A phenylalanine on a helix of the target, a ROK family protein, lay at the heart of the binding site, among aliphatic side chains bordered by glutamines, asparagines and aspartates. The binder was a nanobody (VHH) that reached this surface with all three complementarity-determining regions (CDRs). All structures and changes in binding described here were computed, and none was confirmed by measurement.

Target sequence: MEELRAAAEAVRQQLNVPAFDEAAVQILAEFIEKQRHDIGDADKVNVVSALGSFLGECIIRAFGGCWIHNEAGVVGIQLGAHTFVRPFEHVDRQLTHGLAESVSGFYQSVPSRLTAQPARRLTWIPLPLPTTARRPLTR

Starting nanobody: EVQLVESGGGLVQPGRSLTLSCAASGFTSSFLRMGWYRQAPGKQRELVAAILGGRTNYADSVKGRFTISRDNAKNSIYLQMNSLRPEDTALYYCAASRLSPSGEQYWGQGTQVTVSS

Folding the sequences together gives this model.
Amino acid sequence: MEELRAAAEAVRQQLNVPAFDEAAVQILAEFIEKQRHDIGDADKVNVVSALGSFLGECIIRAFGGCWIHNEAGVVGIQLGAHTFVRPFEHVDRQLTHGLAESVSGFYQSVPSRLTAQPARRLTWIPLPLPTTARRPLTR
Amino acid sequence: EVQLVESGGGLVQPGRSLTLSCAASGFTSSFLRMGWYRQAPGKQRELVAAILGGRTNYADSVKGRFTISRDNAKNSIYLQMNSLRPEDTALYYCAASRLSPSGEQYWGQGTQVTVSS
């Protein structure tokens, strides 16, 4: 975690942006789009690692969560109980496919990804009622 | 390896212009941040100008007088210095870093700029 935060700060300074916010993510998307055709294969791993660390810090500052390794060994951010996002992969997608897979689009999608998970949604009880609560009732 | 070679320094009168050049070898990516730093006698090295992917940054003391540019085909950056003042006298260093988690930075040996009557 501390290594990833340090890498993100180094990138913030190199991009000359003042903070890890939505405006910074928009600058990142524009930077990737302007430069992606000039990246050689030898540079891509380092660029993805650096810019993904920066994007991940922007996500943590806005939405919380923490860096983890998942069961497959992939580094990403755990958001709440059920959401795992992959900032490095989303940088790589924009580098490969352009603005159709933009990091700003990904950033904007994070709230939807948080609300899509099941446990909180499954707590709705169809009513007729509020009479009592509930359940041992043979239903 | 990355190597940086500066040129274009010299002695000039106040109000005149110079262009510094820095040729880089051992890399080809436009994601590499490059820039100019300067160090006057008895002072700390300070950023003068930097360029990364078309984005530029300037020290306040040179804004409007100095212009950084980059030629990716030649792996080179340039510093156009107009309206030179005696306080611009310094050893000017080219610097470069990759966009990487470590932020590794490379330095040239420097080229002297002296602004004096």
């Amino acid at each position: 975690m501390e290594e990833l935060r340090a890498a993100a700060e180094a990138v913030r300074q190199q991009l000359n942006v003042p903070a890890f916010d939505e405006a910074a993510v928009q600058i990142l998307a524009e930077f990737i789009e302007k430069q992606r055709h000039d990246i050689g294969d030898a540079d891509k791993v380092n660029v993805v690692s650096a810019l993904g660390s920066f994007l991940g810090e922007c996500i943590i500052r806005a939405f919380g969560g923490c860096w983890i390794h998942n069961e497959a060994g992939v580094v990403g951010i755990q958001l709440g109980a059920h959401t795992f996002v992959r900032p490095f992969e989303h940088v790589d997608r924009q580098l490969t496919h352009g603005l159709a897979e933009s990091v700003s689009g990904f950033y904007q999608s994070v709230p939807s990804r948080l609300t899509a998970q099941p446990a909180r949604r499954l707590t709705w009880i169809p009513l007729p009622l509020p009479t009592t609560a509930r359940r041992p009732l043979t239903r | 390896e990355v190597q940086l070679v500066e040129s274009g320094g010299g002695l000039v009168q106040p109000g005149r212009s110079l262009t510094l050049s820095c040729a880089a070898s051992g890399f080809t990516s436009s994601f590499l941040r490059m820039g100019w730093y300067r160090q006057a006698p008895g002072k700390q090295r300070e950023l003068v100008a930097a360029i990364l992917g078309g984005r530029t940054n300037y020290a306040d003391s040179v804004k409007g007088r100095f212009t950084i540019s980059r030629d990716n085909a030649k792996n080179s950056i340039y510093l156009q210095m107009n309206s030179l003042r005696p306080e611009d006298t310094a050893l000017y260093y080219c610097a470069a870093s990759r966009l990487s988690p470590s932020g590794e930075q490379y330095w040239g040996q420097g080229t002297q700029v002296t602004v004096s009557s």

Residues are numbered sequentially along each chain, not by an antibody scheme. Each mutant was made from, and compared with, the current lead, initially the starting nanobody.

## Mutant 1: G53A

G53A added a methyl group in CDR2, where the glycine had only grazed target F31 and Q35. The modeled complex suggested that the mutation loosened binding, and it was set aside. The alanine could not be placed reliably, but the position may have lacked room for a side chain or required the backbone freedom of glycine.

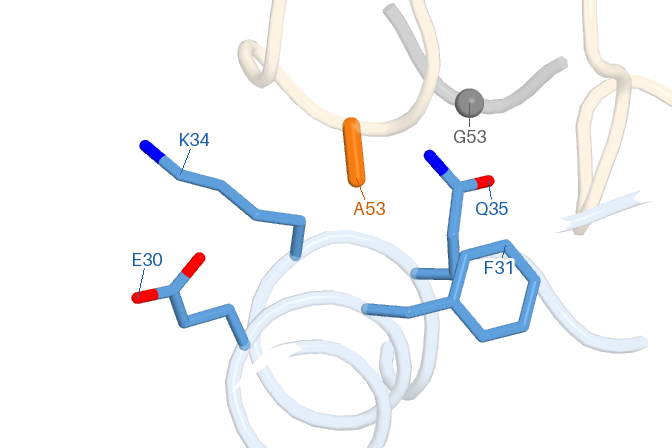
G53A beside target F31, K34 and Q35, with the old residue in gray, the new one in orange and target residues in blue. Here and below, any dashes link polar atoms that lie close in one sampled model; the text counts only contacts that most of the models share.

## Mutant 2: F31I

F31I replaced the binder's CDR1 phenylalanine, which rested against target F31, Q35, I39 and V47. The complex was predicted to form about as readily, and the current lead was retained. The isoleucine packed only against target I39, and the salt bridge from binder R98 to target D43 disappeared. The contacts did not explain why these losses cost so little.

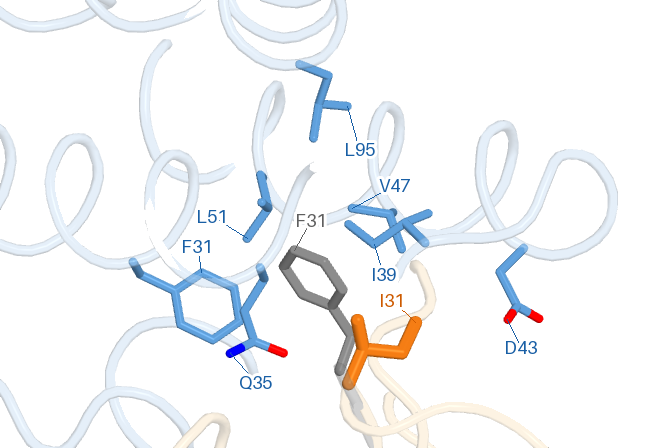
Binder F31I among target F31, Q35, I39 and V47.

## Mutant 3: L99H

L99H put histidine in place of a CDR3 leucine that touched target Q14 and F31. The model expected diminished binding, so the leucine stayed. No dependable arrangement emerged for the mutant; a polar imidazole was probably a poor substitute for hydrocarbon beside the target's phenylalanine.

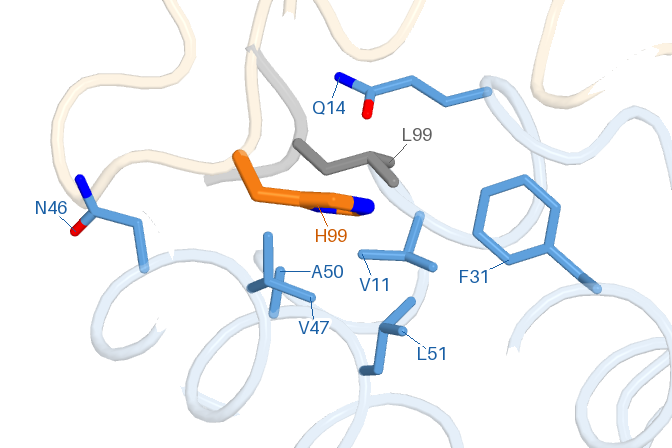
L99H, overlaid on the earlier design's pose, near target Q14, F31, V47 and L51.

## Mutant 4: R55Y

R55Y exchanged a CDR2 arginine that hydrogen-bonded to the backbone of target L15 and lay against target I27. The predicted interface was less stable, and the mutation was dropped. The tyrosine's contacts were uncertain, but a rigid ring may have been unable to reproduce the flexible reach and hydrogen-bond donors of arginine.

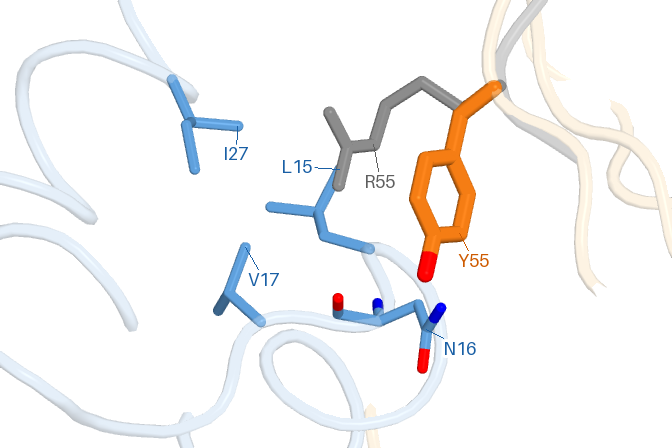
R55Y, overlaid on the earlier design's pose, near target L15, N16, V17 and I27.

## Mutant 5: F31Y and S100I

F31Y added a hydroxyl to the CDR1 ring contacting target F31, Q35, I39 and V47, while S100I enlarged a CDR3 serine that touched target N46. Modeling suggested looser binding, and neither mutation was kept. The binding geometry was unresolved. Burying a hydroxyl or crowding CDR3 with a branched side chain could each have been responsible.

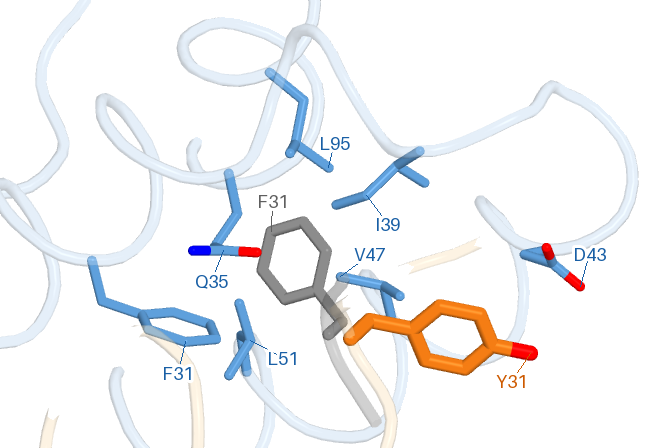
Binder F31Y among target F31, Q35, I39 and V47.

## Mutant 6: G53A and R98E

G53A, at the edge of target F31 and Q35, was combined with R98E, which reversed the charge of the CDR3 arginine paired with target D43. The complex was predicted to form less readily, and the pair was discarded. No trustworthy structure resulted. Repulsion between the glutamate and target D43 was plausible, although G53A had already been unfavorable alone.

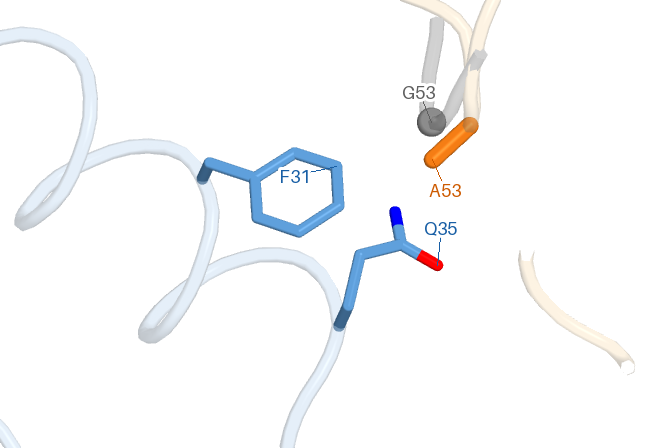
G53A next to target F31 and Q35.

## Mutant 7: S29T and R33G

In CDR1, S29T added a methyl to a serine hydrogen-bonded to target D43, and R33G removed a side chain lying against target Q14. Binding was expected to diminish, leaving the current lead unchanged. The new contacts could not be assigned. Lost packing against target Q14 was one likely cost, though the threonine's effect was not isolated.

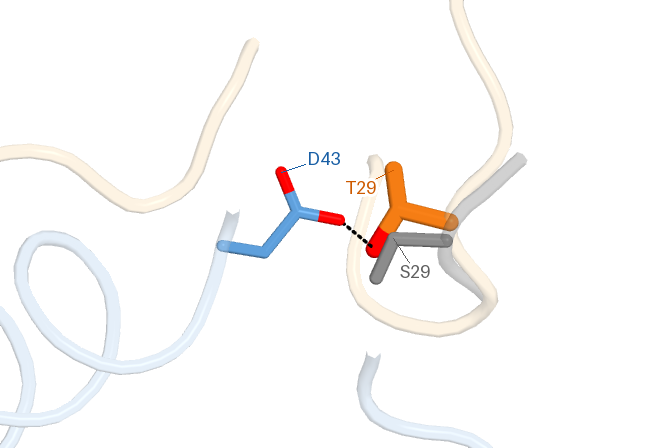
S29T beside target D43.

## Mutant 8: S30Y

S30Y introduced a large aromatic residue where a CDR1 serine had hydrogen-bonded to target Q35. The computed interface was less stable, and the serine was retained. The model did not settle on a placement, but tyrosine may have carried its hydroxyl too far out to preserve that bond.

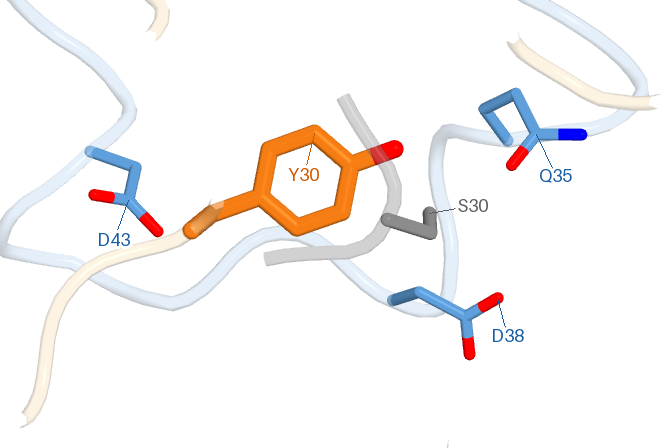
S30Y, overlaid on the earlier design's pose, near target Q35, D38 and D43.

## Mutant 9: S29G and G103I

S29G removed the CDR1 hydroxyl that bonded to target D43, and G103I added bulk at a CDR3 glycine that brushed target Q14. The prediction pointed to looser binding, and both mutations were abandoned. Without a reliable structure, the lost hydrogen bond and strain in CDR3 remained equally reasonable explanations.

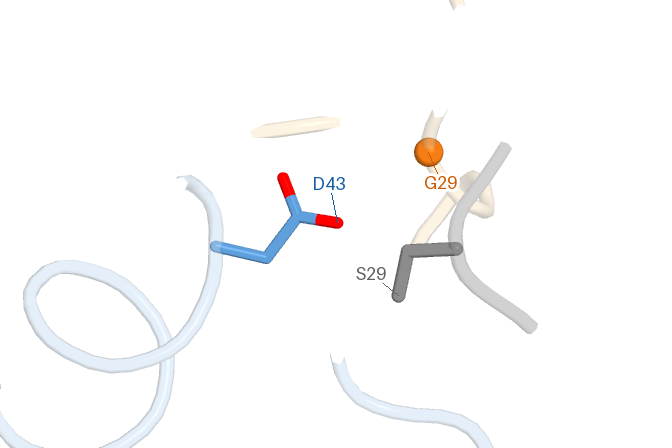
S29G, overlaid on the earlier design's pose, beside target D43.

## Mutant 10: S30Y and F31I

S30Y and F31I together altered the serine bonded to target Q35 and the neighboring ring that met target F31, Q35, I39 and V47. In the model, the complex formed less readily, and the current lead stood. The mutant's contacts were undetermined, but the single mutants implicated the tyrosine, since F31I alone had been roughly neutral.

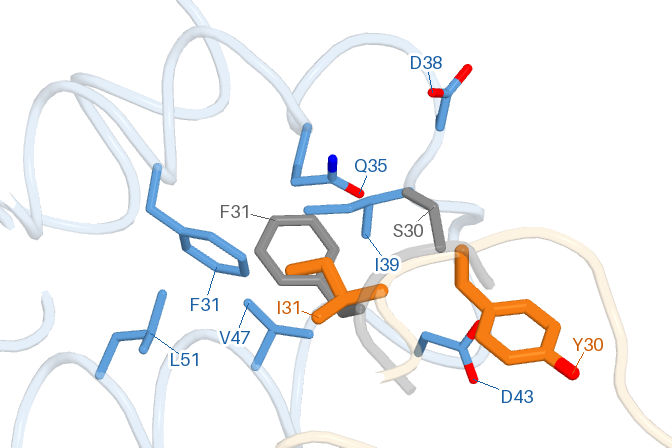
Binder F31I and S30Y near target F31, Q35, D38 and I39.

## Mutant 11: R33N

R33N shortened the CDR1 arginine that leaned on target Q14 and removed its charge. The model expected weaker binding, and the arginine was kept. Although the asparagine could not be located with confidence, it may have been too short to reach target Q14, a limitation glycine would have shared in mutant 7.

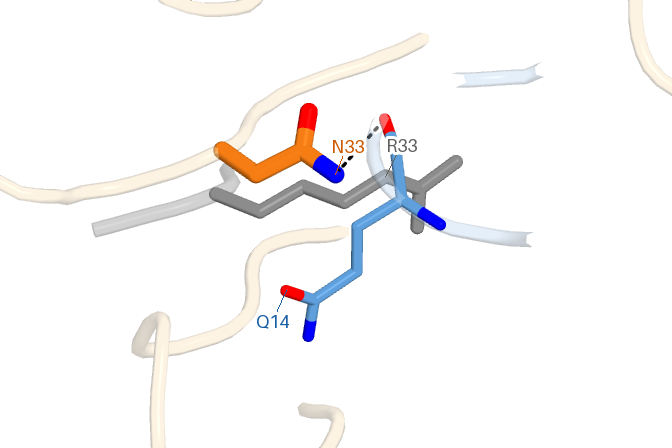
R33N beside target Q14.

## Mutant 12: P101R

P101R replaced a CDR3 proline that touched target S49 with a long, flexible residue. The predicted interface was more stable, and this mutant became the current lead.

The arginine packed against target A7, S49 and A50 and hydrogen-bonded to that serine. Elsewhere, the backbones of binder T56 and S100 gained hydrogen bonds to target N16 and Q14, respectively, while binder S30 lost its bond to target Q35. The benefit may have come from the arginine's reach, or from the loop settling differently once freed of the proline ring.

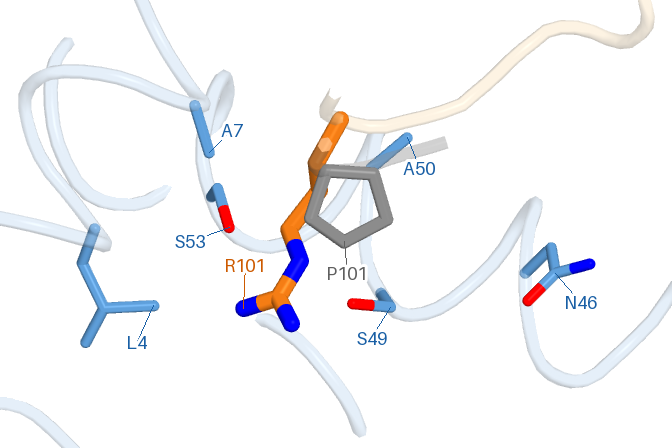
P101R among target A7, N46, S49 and A50.

## Mutant 13: L99Y and R101Y

L99Y and R101Y placed two tyrosines in CDR3. In the current lead, the leucine contacted target Q14, F31 and L51, and the arginine met target A7, S49 and A50. Modeling suggested much looser binding, and neither mutation was carried forward. No credible pose was obtained. Crowding at the leucine's site and loss of the arginine's contacts could both have contributed.

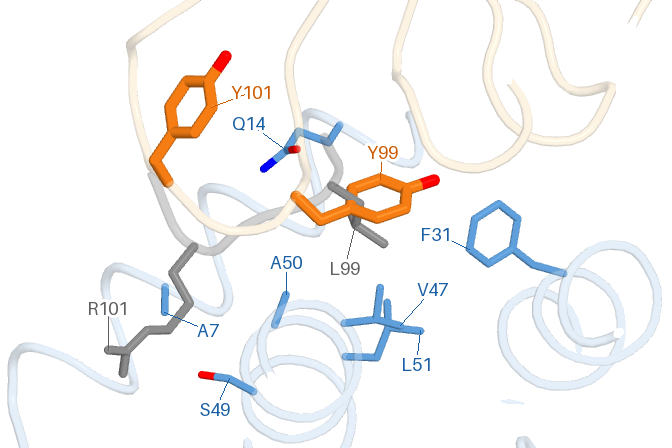
L99Y and R101Y, overlaid on the earlier design's pose, near target A7, Q14, F31, S49 and L51.

## Mutant 14: R55M and R101P

R55M replaced the arginine that now bonded to the backbones of target L15 and N16 and touched target I27. R101P restored proline at the position contacting target A7, S49 and A50. The complex was predicted to form far less readily, and the current lead was retained. The geometry remained uncertain, but the reversion presumably surrendered the earlier gain, and a methionine side chain could not donate the hydrogen bonds of binder R55.

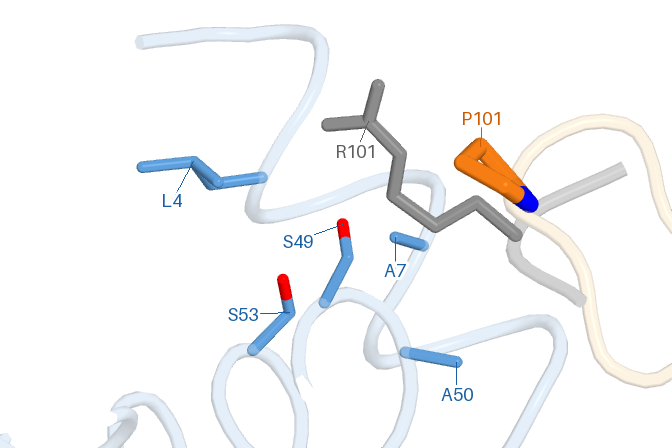
R101P near target A7, S49 and A50.

## Mutant 15: R98K and S100D

In CDR3, R98K altered the salt-bridge partner of target D43, and S100D made acidic a residue whose backbone bonded to target Q14. The model expected diminished binding, so both were set aside.

The lysine made no persistent contact, and the aspartate lay against target N46 without the bond to Q14. Binder L52 gained packing against target Q14, but binder R101 lost its packing against target S49 and A50. The pair appeared to unseat CDR3, though neither mutation could be blamed individually.

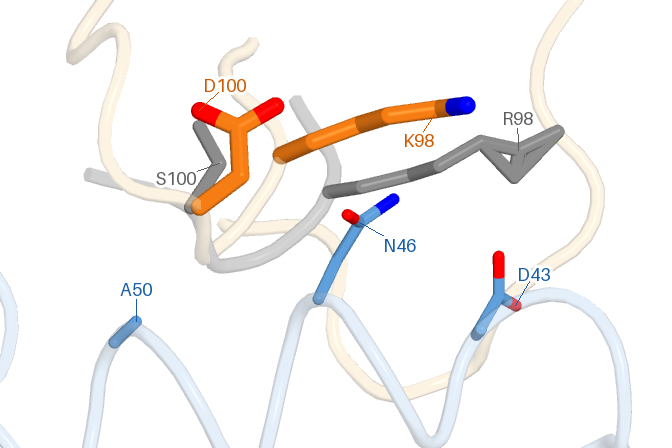
S100D and R98K near target D43, N46 and A50.

## Mutant 16: F31W and R101H

F31W enlarged the CDR1 ring that contacted target F31, Q35, I39, V47 and L95, while R101H replaced the arginine lying against target A7, S49 and A50. The computed interface was far more stable, and both mutations entered the current lead.

The tryptophan kept the phenylalanine's partners and added target D43. The histidine gave up the arginine's contacts and bonded through its backbone to target Q14. That glutamine also gained hydrogen bonds from binder S97 and the backbone of binder R98, along with packing from binder L52, while binder L99 left target Q14 and F31. The indole may have filled the hydrophobic patch more completely while CDR3 reorganized around the glutamine, but neither mutation was tested alone.

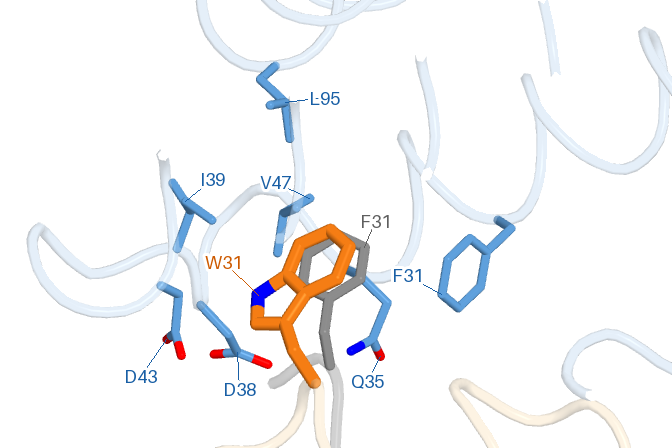
Binder F31W among target F31, Q35, I39, D43, V47 and L95.

## Requirements of the site

The best design overall was mutant 16, which differed from the start by F31W and P101H. Its interface was modeled with confidence, and its predicted binding was far better than that of the starting nanobody.

Final sequence: EVQLVESGGGLVQPGRSLTLSCAASGFTSSWLRMGWYRQAPGKQRELVAAILGGRTNYADSVKGRFTISRDNAKNSIYLQMNSLRPEDTALYYCAASRLSHSGEQYWGQGTQVTVSS

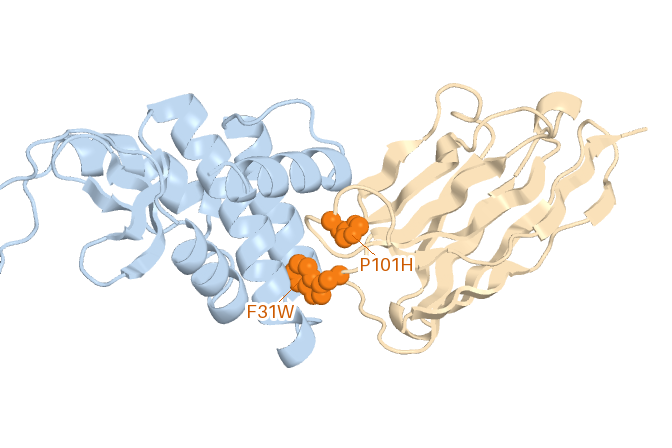
The whole final complex, with the target in pale blue, the binder in pale orange and the side chains that differ from the start as orange spheres.

The predictions favored a hydrophobic residue at binder position 31 against target F31, I39, V47 and L95, with tryptophan best when accompanied by histidine at 101. Leucines at binder positions 52 and 99 supplied further nonpolar packing, the latter finally against target V47, A50 and L51. Target Q14 was the polar center, held by binder R33, S97 and the backbones of R98, S100 and H101. This suggested that the shape of CDR3 mattered alongside its side chains, whereas the salt bridge from binder R98 to target D43 appeared dispensable.

At the margins, the predictions favored keeping binder S29 and S30 beside target D43 and Q35, glycine at 53, and long arginines at 33 and 55 that could reach the target backbone. They disfavored alanine at binder position 53, tyrosine at 30 or 55, asparagine at 33, histidine at 99 and proline at 101. Acidic residues at 98 or 100 and tyrosines at 31, 99 or 101 also appeared unfavorable, although that evidence came only from double mutants.